# Side-chain swaps in a minibinder designed against a helix-turn-helix regulator

The target is a helix-turn-helix transcriptional regulator from Pseudomonadota.

Target sequence: MPKPSPAPPPPGPARRRIAANVKRHRAERGLSQEKLAELASFHRTYVSQLERCVTNITIDGLERLAVALDVDVTDLLRP

Starting binder sequence: SEEEIKKKVKIIKEIVYDKLDEFFDAMMEIKEKLSPEDYYRYAELDKRITALAYELEDAKPEEVEEVAKKLEELIKEANAFLEEAKKKVAEAAQ

Predicted structure:
């Protein structure tokens, strides 16, 4: 049997920025991943995946996180 | 009672999630320094852990303890990998 495929390439800058910004804004508000997920109507596990930068997110999903964190969506995308 | 069961389920989940978060926090500190082989192993562990974490999140109250045990055992395996990976990363930095 052939070996499994190589690991996927690293995510690009946008997904890395989202991961870092979501984590930072959540921590600044004292929110757990579970509480943020509850506020944004996500599974807690999805928020964990996002912050580890191992999943994608839709624009609508990002808007929901922005609302839950009380920030503008551009605050989740900036460096 | 039903309320006491919900409290116990919540506590069980919180304990496992804390262990999971500890593993991922430590792993994220070295993830970009892993060899390609070890990155692949981490990626496979992440997939397995994530699947059980979703299962735990959606588990019926009577299923929670069993799923949590499976996830705890997997986290133990993951922590053993983490310790090996940390040593390799430290040695490569010398």
């Amino acid at each position: 049997m052939p070996k499994p495929s190589p690991a996927p390439p690293p995510p690009g800058p946008a997904r890395r920025r989202i991961a870092a910004n979501v984590k930072r804004h959540r921590a600044e508000r004292g929110l757990s991943q579970e509480k943020l997920a509850e506020l944004a109507s996500f599974h807690r596990t999805y928020v964990s995946q996002l912050e580890r930068c191992v999943t994608n997110i839709t624009i609508d999903g990002l808007e929901r996180l922005a609302v839950a964190l009380d920030v503008d969506v551009t605050d989740l995308l900036r460096p | 009672s039903e309320e006491e069961i919900k409290k116990k389920v919540k506590i069980i989940k919180e304990i496992v999630y804390d262990k999971l978060d500890e593993f991922f926090d430590a792993m994220m500190e070295i993830k970009e320094k892993l060899s390609p082989e070890d990155y692949y192993r981490y990626a496979e562990l992440d997939k397995r852990i994530t699947a059980l974490a979703y299962e735990l999140e959606d588990a019926k109250p009577e299923e929670v303890e069993e799923v949590a045990k499976k996830l705890e055992e997997l986290i133990k395996e993951a922590n053993a990998f983490l310790e090996e990976a940390k040593k390799k990363v430290a040695e490569a930095a010398q």

All structures and outcomes here are computed predictions, plausible but unverified by measurement.

## 1. Candidate p.Phe24Tyr + p.Asp25Ala

Predicted binding after p.Phe24Tyr + p.Asp25Ala deteriorates sharply, so the starting design remains the current lead. In the binder's first helix, Phe24 rests against target Arg52, and Asp25 forms a salt bridge with target Lys23. Tyrosine adds a hydroxyl to the ring, while alanine removes the charge that the bridge requires. Either could be costly, but the candidate cannot be placed reliably on the target.

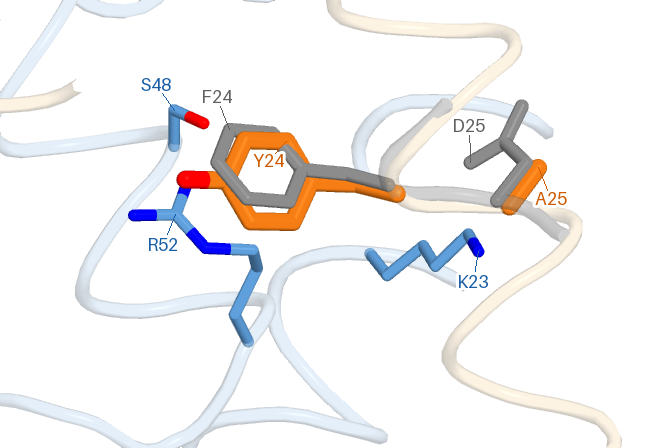
The swaps p.Phe24Tyr + p.Asp25Ala are overlaid on the earlier pose near target Lys23, Ser48 and Arg52, with old side chains gray, new ones orange and target residues blue. The close-ups each come from a single predicted structure, whose polar contacts are dashed; the text counts only contacts that most of the models share.

## 2. Candidate p.Thr50Asp + p.Tyr54Lys

Of the current lead and the p.Thr50Asp + p.Tyr54Lys candidate, the better predicted binder is the current lead, by far. In its second helix, Thr50 touches target Gln49 and hydrogen-bonds to target Arg52. Binder Tyr54 covers target His43, Thr45 and Gln49, hydrogen-bonding to the last. The candidate has no dependable bound structure. A slender lysine may be unable to replace the broad ring, although the swaps' effects cannot be separated here.

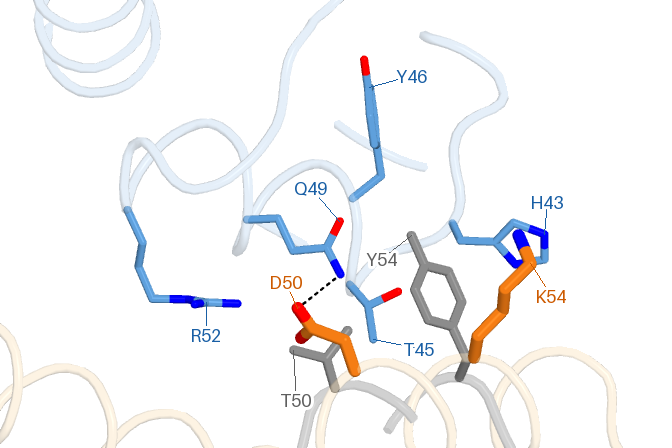
The swaps p.Thr50Asp + p.Tyr54Lys appear with target His43, Thr45, Tyr46, Gln49 and Arg52.

## 3. Candidate p.Asp21Glu + p.Phe24Met

The binding prediction for p.Asp21Glu + p.Phe24Met is a large loss, and both swaps are dropped. Binder Asp21, in the first helix, forms a salt bridge with target Arg44. Glutamate keeps that charge but extends it by a methylene, while methionine replaces the flat ring against target Arg52 with a flexible chain. Reach and shape may therefore matter, though the new contacts are too uncertain to confirm this.

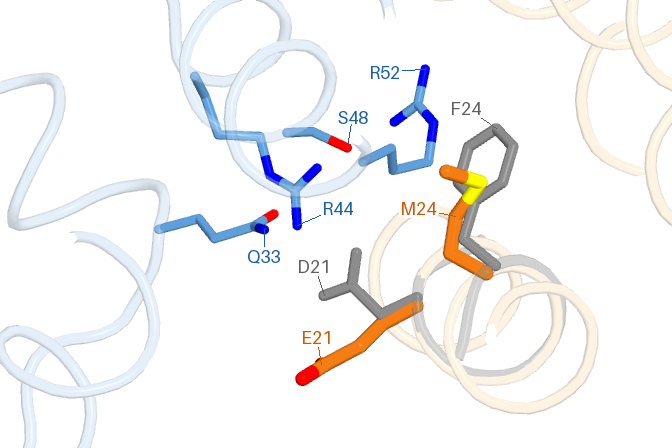
The swaps p.Asp21Glu + p.Phe24Met are overlaid on the earlier pose beside target Gln33, Arg44, Ser48 and Arg52.

## 4. Candidate p.Tyr39Ser + p.Tyr54Arg

For p.Tyr39Ser + p.Tyr54Arg, the computed verdict is a heavy loss, and the current lead stands. No reliable complex emerges. Binder Tyr39, in the second helix, has no persistent target contact, so suspicion falls on binder Tyr54. Arginine, like lysine, may suit the surface around target His43 poorly, although serine could also destabilize the binder's helix.

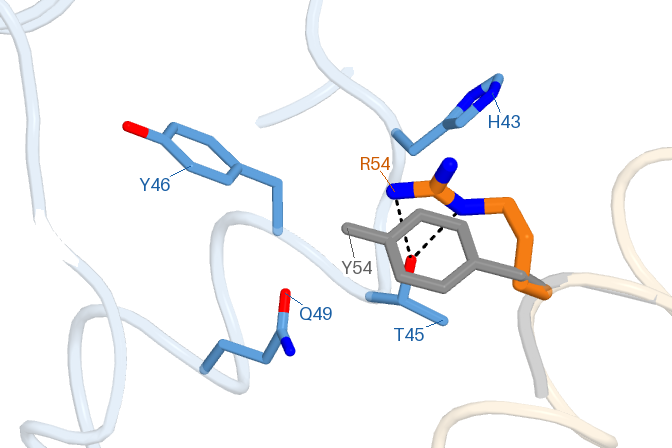
The swap p.Tyr54Arg appears with target His43, Thr45, Tyr46 and Gln49.

## 5. Candidate p.Met28Trp + p.Glu32Lys

If the binder is given p.Met28Trp + p.Glu32Lys, it is predicted to bind much worse, so neither swap is kept. In its first helix, Met28 lies against target Arg52, whereas Glu32 makes no lasting contact. The candidate's placement is unresolved. Tryptophan may be too bulky, and reversing a negative charge may be unfavorable near an arginine-bearing surface.

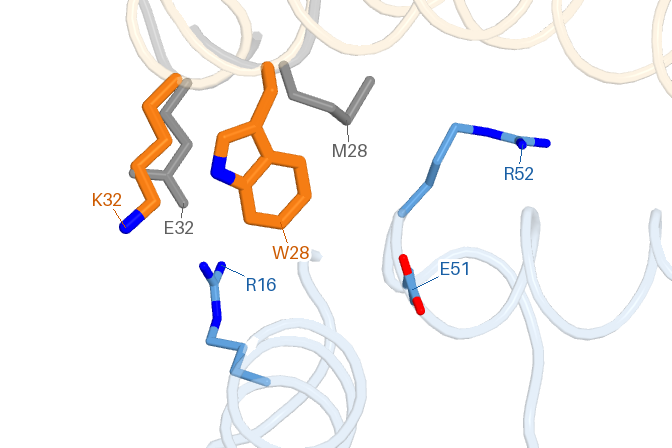
The swaps p.Met28Trp + p.Glu32Lys are superimposed on the earlier pose with target Arg16, Glu51 and Arg52.

## 6. Candidate p.Phe24Gln + p.Tyr39Gln

The pair p.Phe24Gln + p.Tyr39Gln is expected to weaken the complex and is set aside. Binder Gln24 still meets target Arg52, as phenylalanine does, and position 39 remains uninvolved. However, binder Lys31 loses its hydrogen bond to the backbone of target Arg52, and binder Thr50 loses its hold on target Gln49 and Arg52. The ring may thus help position the arginine for its other partners.

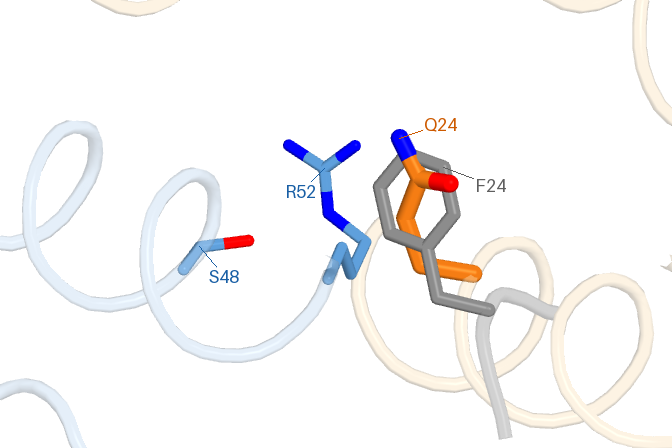
The swap p.Phe24Gln is shown beside target Ser48 and Arg52.

## 7. Candidate p.Tyr17Phe + p.Met28Glu

Predicted binding after p.Tyr17Phe + p.Met28Glu improves, and this candidate becomes the current lead. In the first helix, binder Phe17 keeps tyrosine's contact with target Arg44, and binder Glu28 keeps methionine's with target Arg52. Elsewhere, binder Asp58 settles against target His43, while binder Thr50 gives up its hydrogen bond to target Arg52. Shedding the hydroxyl may lower the cost of burying the ring, and glutamate may complement the arginine's charge, although no salt bridge is modelled between them.

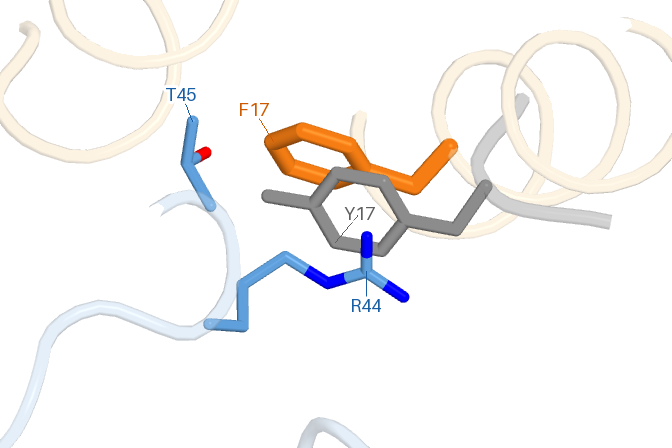
The swap p.Tyr17Phe appears with target Arg44 and Thr45.

## 8. Candidate p.Phe24Glu + p.Thr50Gln

Between the current lead and the p.Phe24Glu + p.Thr50Gln candidate, the prediction strongly favors the current lead. The swaps remove the ring against target Arg52 and lengthen the side chain against target Gln49, leaving no trustworthy bound arrangement. An added acid near the arginine is apparently insufficient when the surrounding packing also changes.

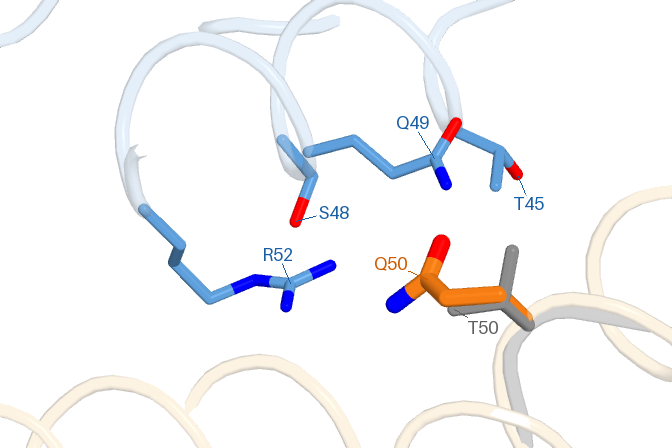
The swap p.Thr50Gln is overlaid on the earlier pose with target Thr45, Ser48, Gln49 and Arg52.

## 9. Candidate p.Leu20Tyr + p.Thr50Asp

The binding prediction for p.Leu20Tyr + p.Thr50Asp is a gain, and both swaps join the current lead. Binder Leu20, in the first helix, has no stable target contact, whereas Tyr20 lies against target Ser48 and hydrogen-bonds to it and to target Arg52. Binder Asp50 retains threonine's contact with target Gln49, adds a hydrogen bond there, touches target Thr45 and forms a salt bridge with target Arg52.

Both swaps plausibly contribute. Since Asp50 also occurs in candidate 2, that loss more probably stems from p.Tyr54Lys, although the surrounding sequence differs.

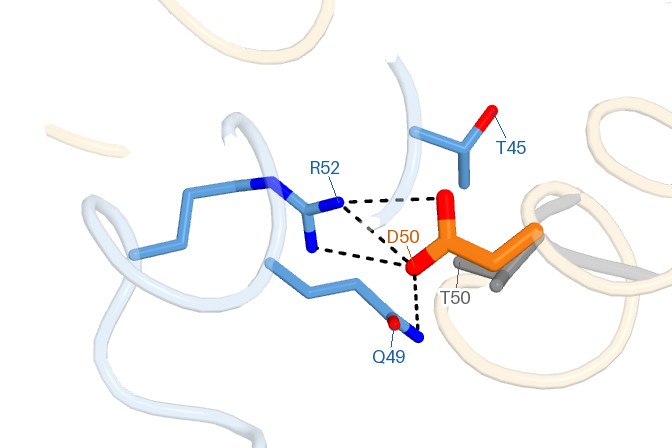
The swap p.Thr50Asp is shown with target Thr45, Gln49 and Arg52.

## 10. Candidate p.Phe24Tyr + p.Glu57Lys

For p.Phe24Tyr + p.Glu57Lys, the computed verdict is a large loss, leaving the current lead in place. Binder Glu57, in the second helix, nestles against target His43 and Arg44. It hydrogen-bonds to the backbone of target Arg44 and Thr45 and to the Thr45 side chain. Lysine cannot accept such bonds and may repel the arginine. However, the candidate's position is uncertain, and Tyr24, shared with candidate 1, may also be responsible.

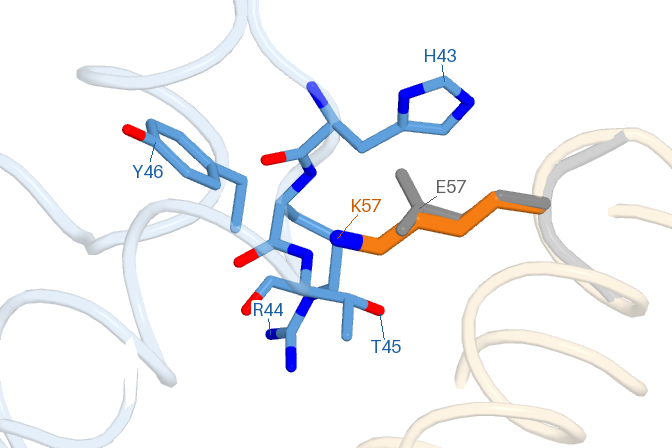
The swap p.Glu57Lys is superimposed on the earlier pose near target His43, Arg44, Thr45 and Tyr46.

## 11. Candidate p.Ala43Lys + p.Asp46Glu

If the binder is given p.Ala43Lys + p.Asp46Glu, it is predicted to bind better, and both second-helix swaps are carried forward. Binder Ala43 has no consistent contact, and Lys43 only grazes target Val54. Binder Glu46 preserves aspartate's salt bridge with target Arg52 and now also lies against that residue. The extra methylene is a plausible source of the gain, though it is not tested alone.

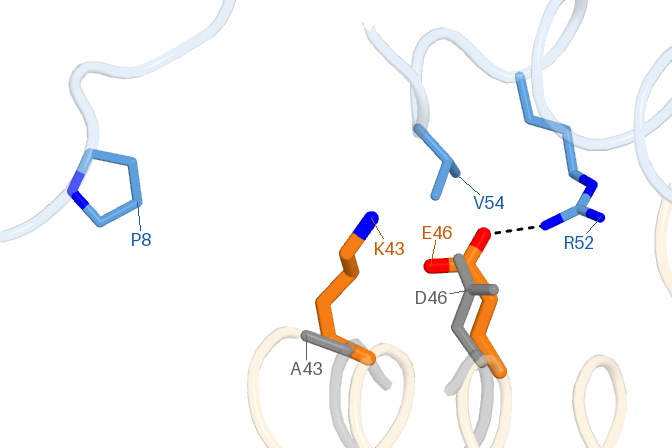
The swaps p.Ala43Lys + p.Asp46Glu appear with target Pro8, Arg52 and Val54.

## 12. Candidate p.Phe24Val + p.Asp50Phe

The pair p.Phe24Val + p.Asp50Phe is expected to weaken the complex greatly and is discarded. Phenylalanine at binder position 50 cannot reproduce aspartate's salt bridge with target Arg52 or its hydrogen bond to target Gln49. Valine at position 24 offers the arginine less surface and favors helices less. These explanations remain inferences, since no credible binding geometry emerges.

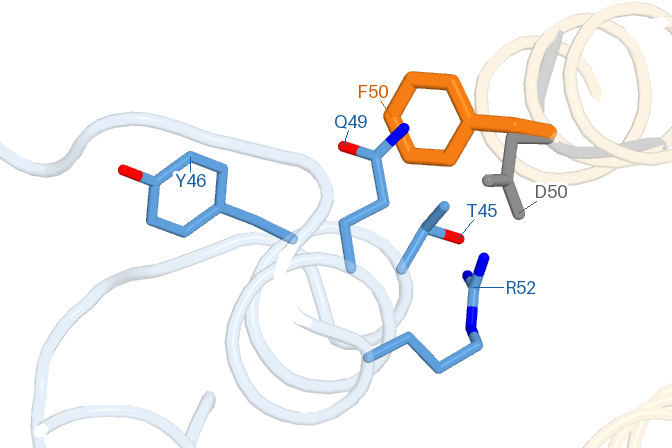
The swap p.Asp50Phe is overlaid on the earlier pose beside target Thr45, Tyr46, Gln49 and Arg52.

## 13. Candidate p.Phe24Trp + p.Glu57Asp

Predicted binding after p.Phe24Trp + p.Glu57Asp deteriorates severely, and the current lead is retained. Binder Trp24 still contacts target Arg52. Binder Asp57 keeps target His43 and the Thr45 side chain as partners, but loses glutamate's backbone hydrogen bonds and its contact with target Arg44. Binder Glu46 also stops resting against target Arg52, and binder Tyr54 loses a hydrogen bond to the backbone of target Tyr46. Aspartate seems too short, while tryptophan's bulk may add to the disturbance.

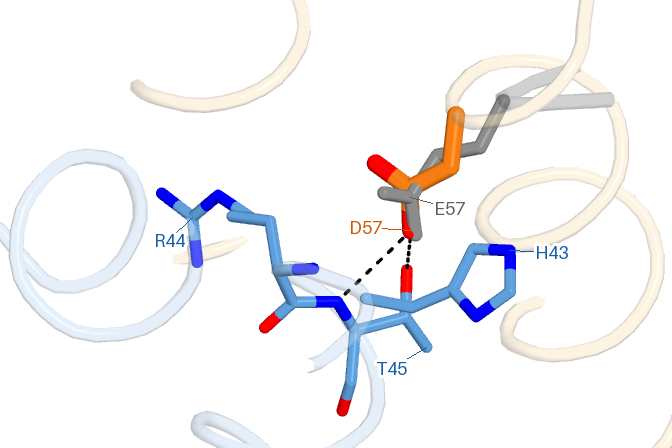
The swap p.Glu57Asp is shown with target His43, Arg44 and Thr45.

## 14. Candidate p.Ile11Glu + p.Phe17Tyr

Of the current lead and the p.Ile11Glu + p.Phe17Tyr candidate, the better predicted binder is the current lead. Binder position 11, in the first helix, makes no sustained contact in either, and both rings at position 17 meet target Arg44. The contacts therefore do not explain the loss. A preference for phenylalanine would agree with candidate 7, but Glu11 could instead affect the binder's fold.

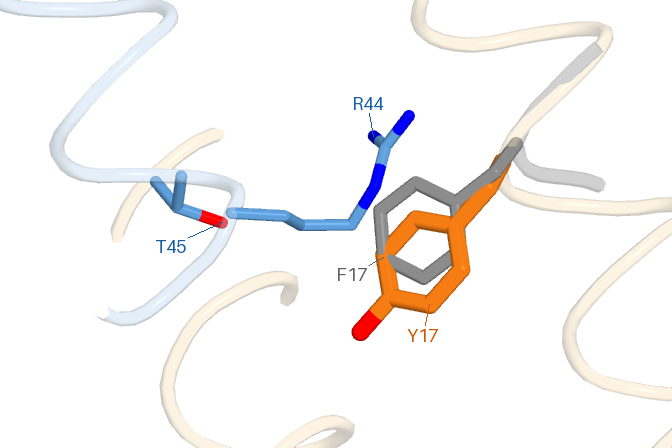
The swap p.Phe17Tyr appears beside target Arg44 and Thr45.

## 15. Candidate p.Tyr20Asn + p.Phe24Asp

The binding prediction for p.Tyr20Asn + p.Phe24Asp is a steep loss, so neither swap is adopted. In the current lead, Tyr20 hydrogen-bonds to target Ser48 and Arg52, and Phe24 flanks the same arginine. Short polar side chains probably lack the reach and surface of these rings, although their own contacts cannot be assigned.

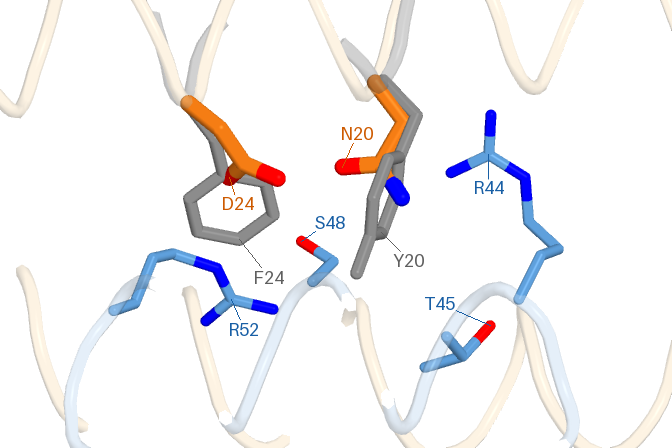
The swaps p.Tyr20Asn + p.Phe24Asp are overlaid on the earlier pose with target Arg44, Thr45, Ser48 and Arg52.

## 16. Candidate p.Phe17Gln + p.Lys43Glu

For p.Phe17Gln + p.Lys43Glu, the computed verdict is a large loss, and the current lead stands. The candidate has no well-defined placement. Glutamine removes the aromatic face against target Arg44, which seems the likelier cause because binder Lys43 merely brushes target Val54. Still, reversing that charge could introduce repulsion with binder Glu46, one helical turn away.

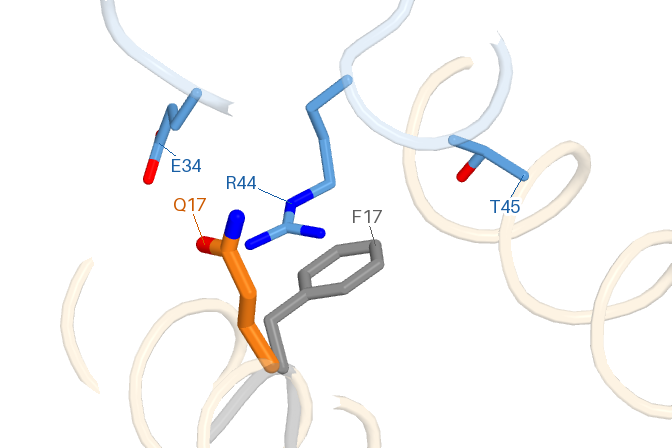
The swap p.Phe17Gln is superimposed on the earlier pose near target Glu34, Arg44 and Thr45.

## The resulting design and what the predictions favor

The best design is candidate 11, which is predicted to bind far better than the start. It carries p.Tyr17Phe + p.Leu20Tyr + p.Met28Glu + p.Ala43Lys + p.Asp46Glu + p.Thr50Asp.

Final binder sequence: SEEEIKKKVKIIKEIVFDKYDEFFDAMEEIKEKLSPEDYYRYKELEKRIDALAYELEDAKPEEVEEVAKKLEELIKEANAFLEEAKKKVAEAAQ

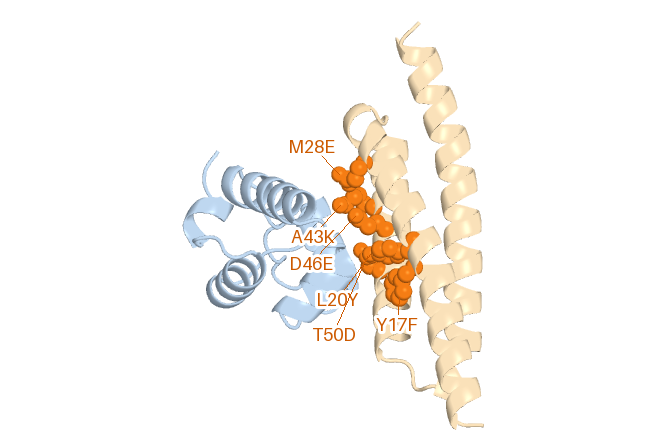
The whole final complex is shown with the target pale blue, the binder pale orange and side chains that differ from the start as orange spheres.

The predictions favor surrounding target Arg52 with rings and acids. On the binder, Glu46 and Asp50 supply salt bridges, Phe24 and Glu28 provide packing, Lys31 bonds to the arginine's backbone, and Tyr20 links it to target Ser48. Every candidate that replaces Phe24 is predicted to fare worse, although each also carries another swap.

Around target His43, Arg44 and Thr45, the favored binder has a glutamate at position 57, long enough to reach the target backbone, and a tyrosine at 54 whose contacts extend to target Tyr46 and Gln49. Binder Phe17 and Asp21 offer target Arg44 a ring and a countercharge. Binder Ala53 meets target Thr45 and binder Asp58 meets target His43, but neither is varied.

With the caution that all swaps come in pairs, the predictions argue against positive charges at binder positions 54 and 57, a shorter acid at 57, a longer one at 21, bulky aromatics at 28 and 50, and loss of the rings at 17, 20 and 24.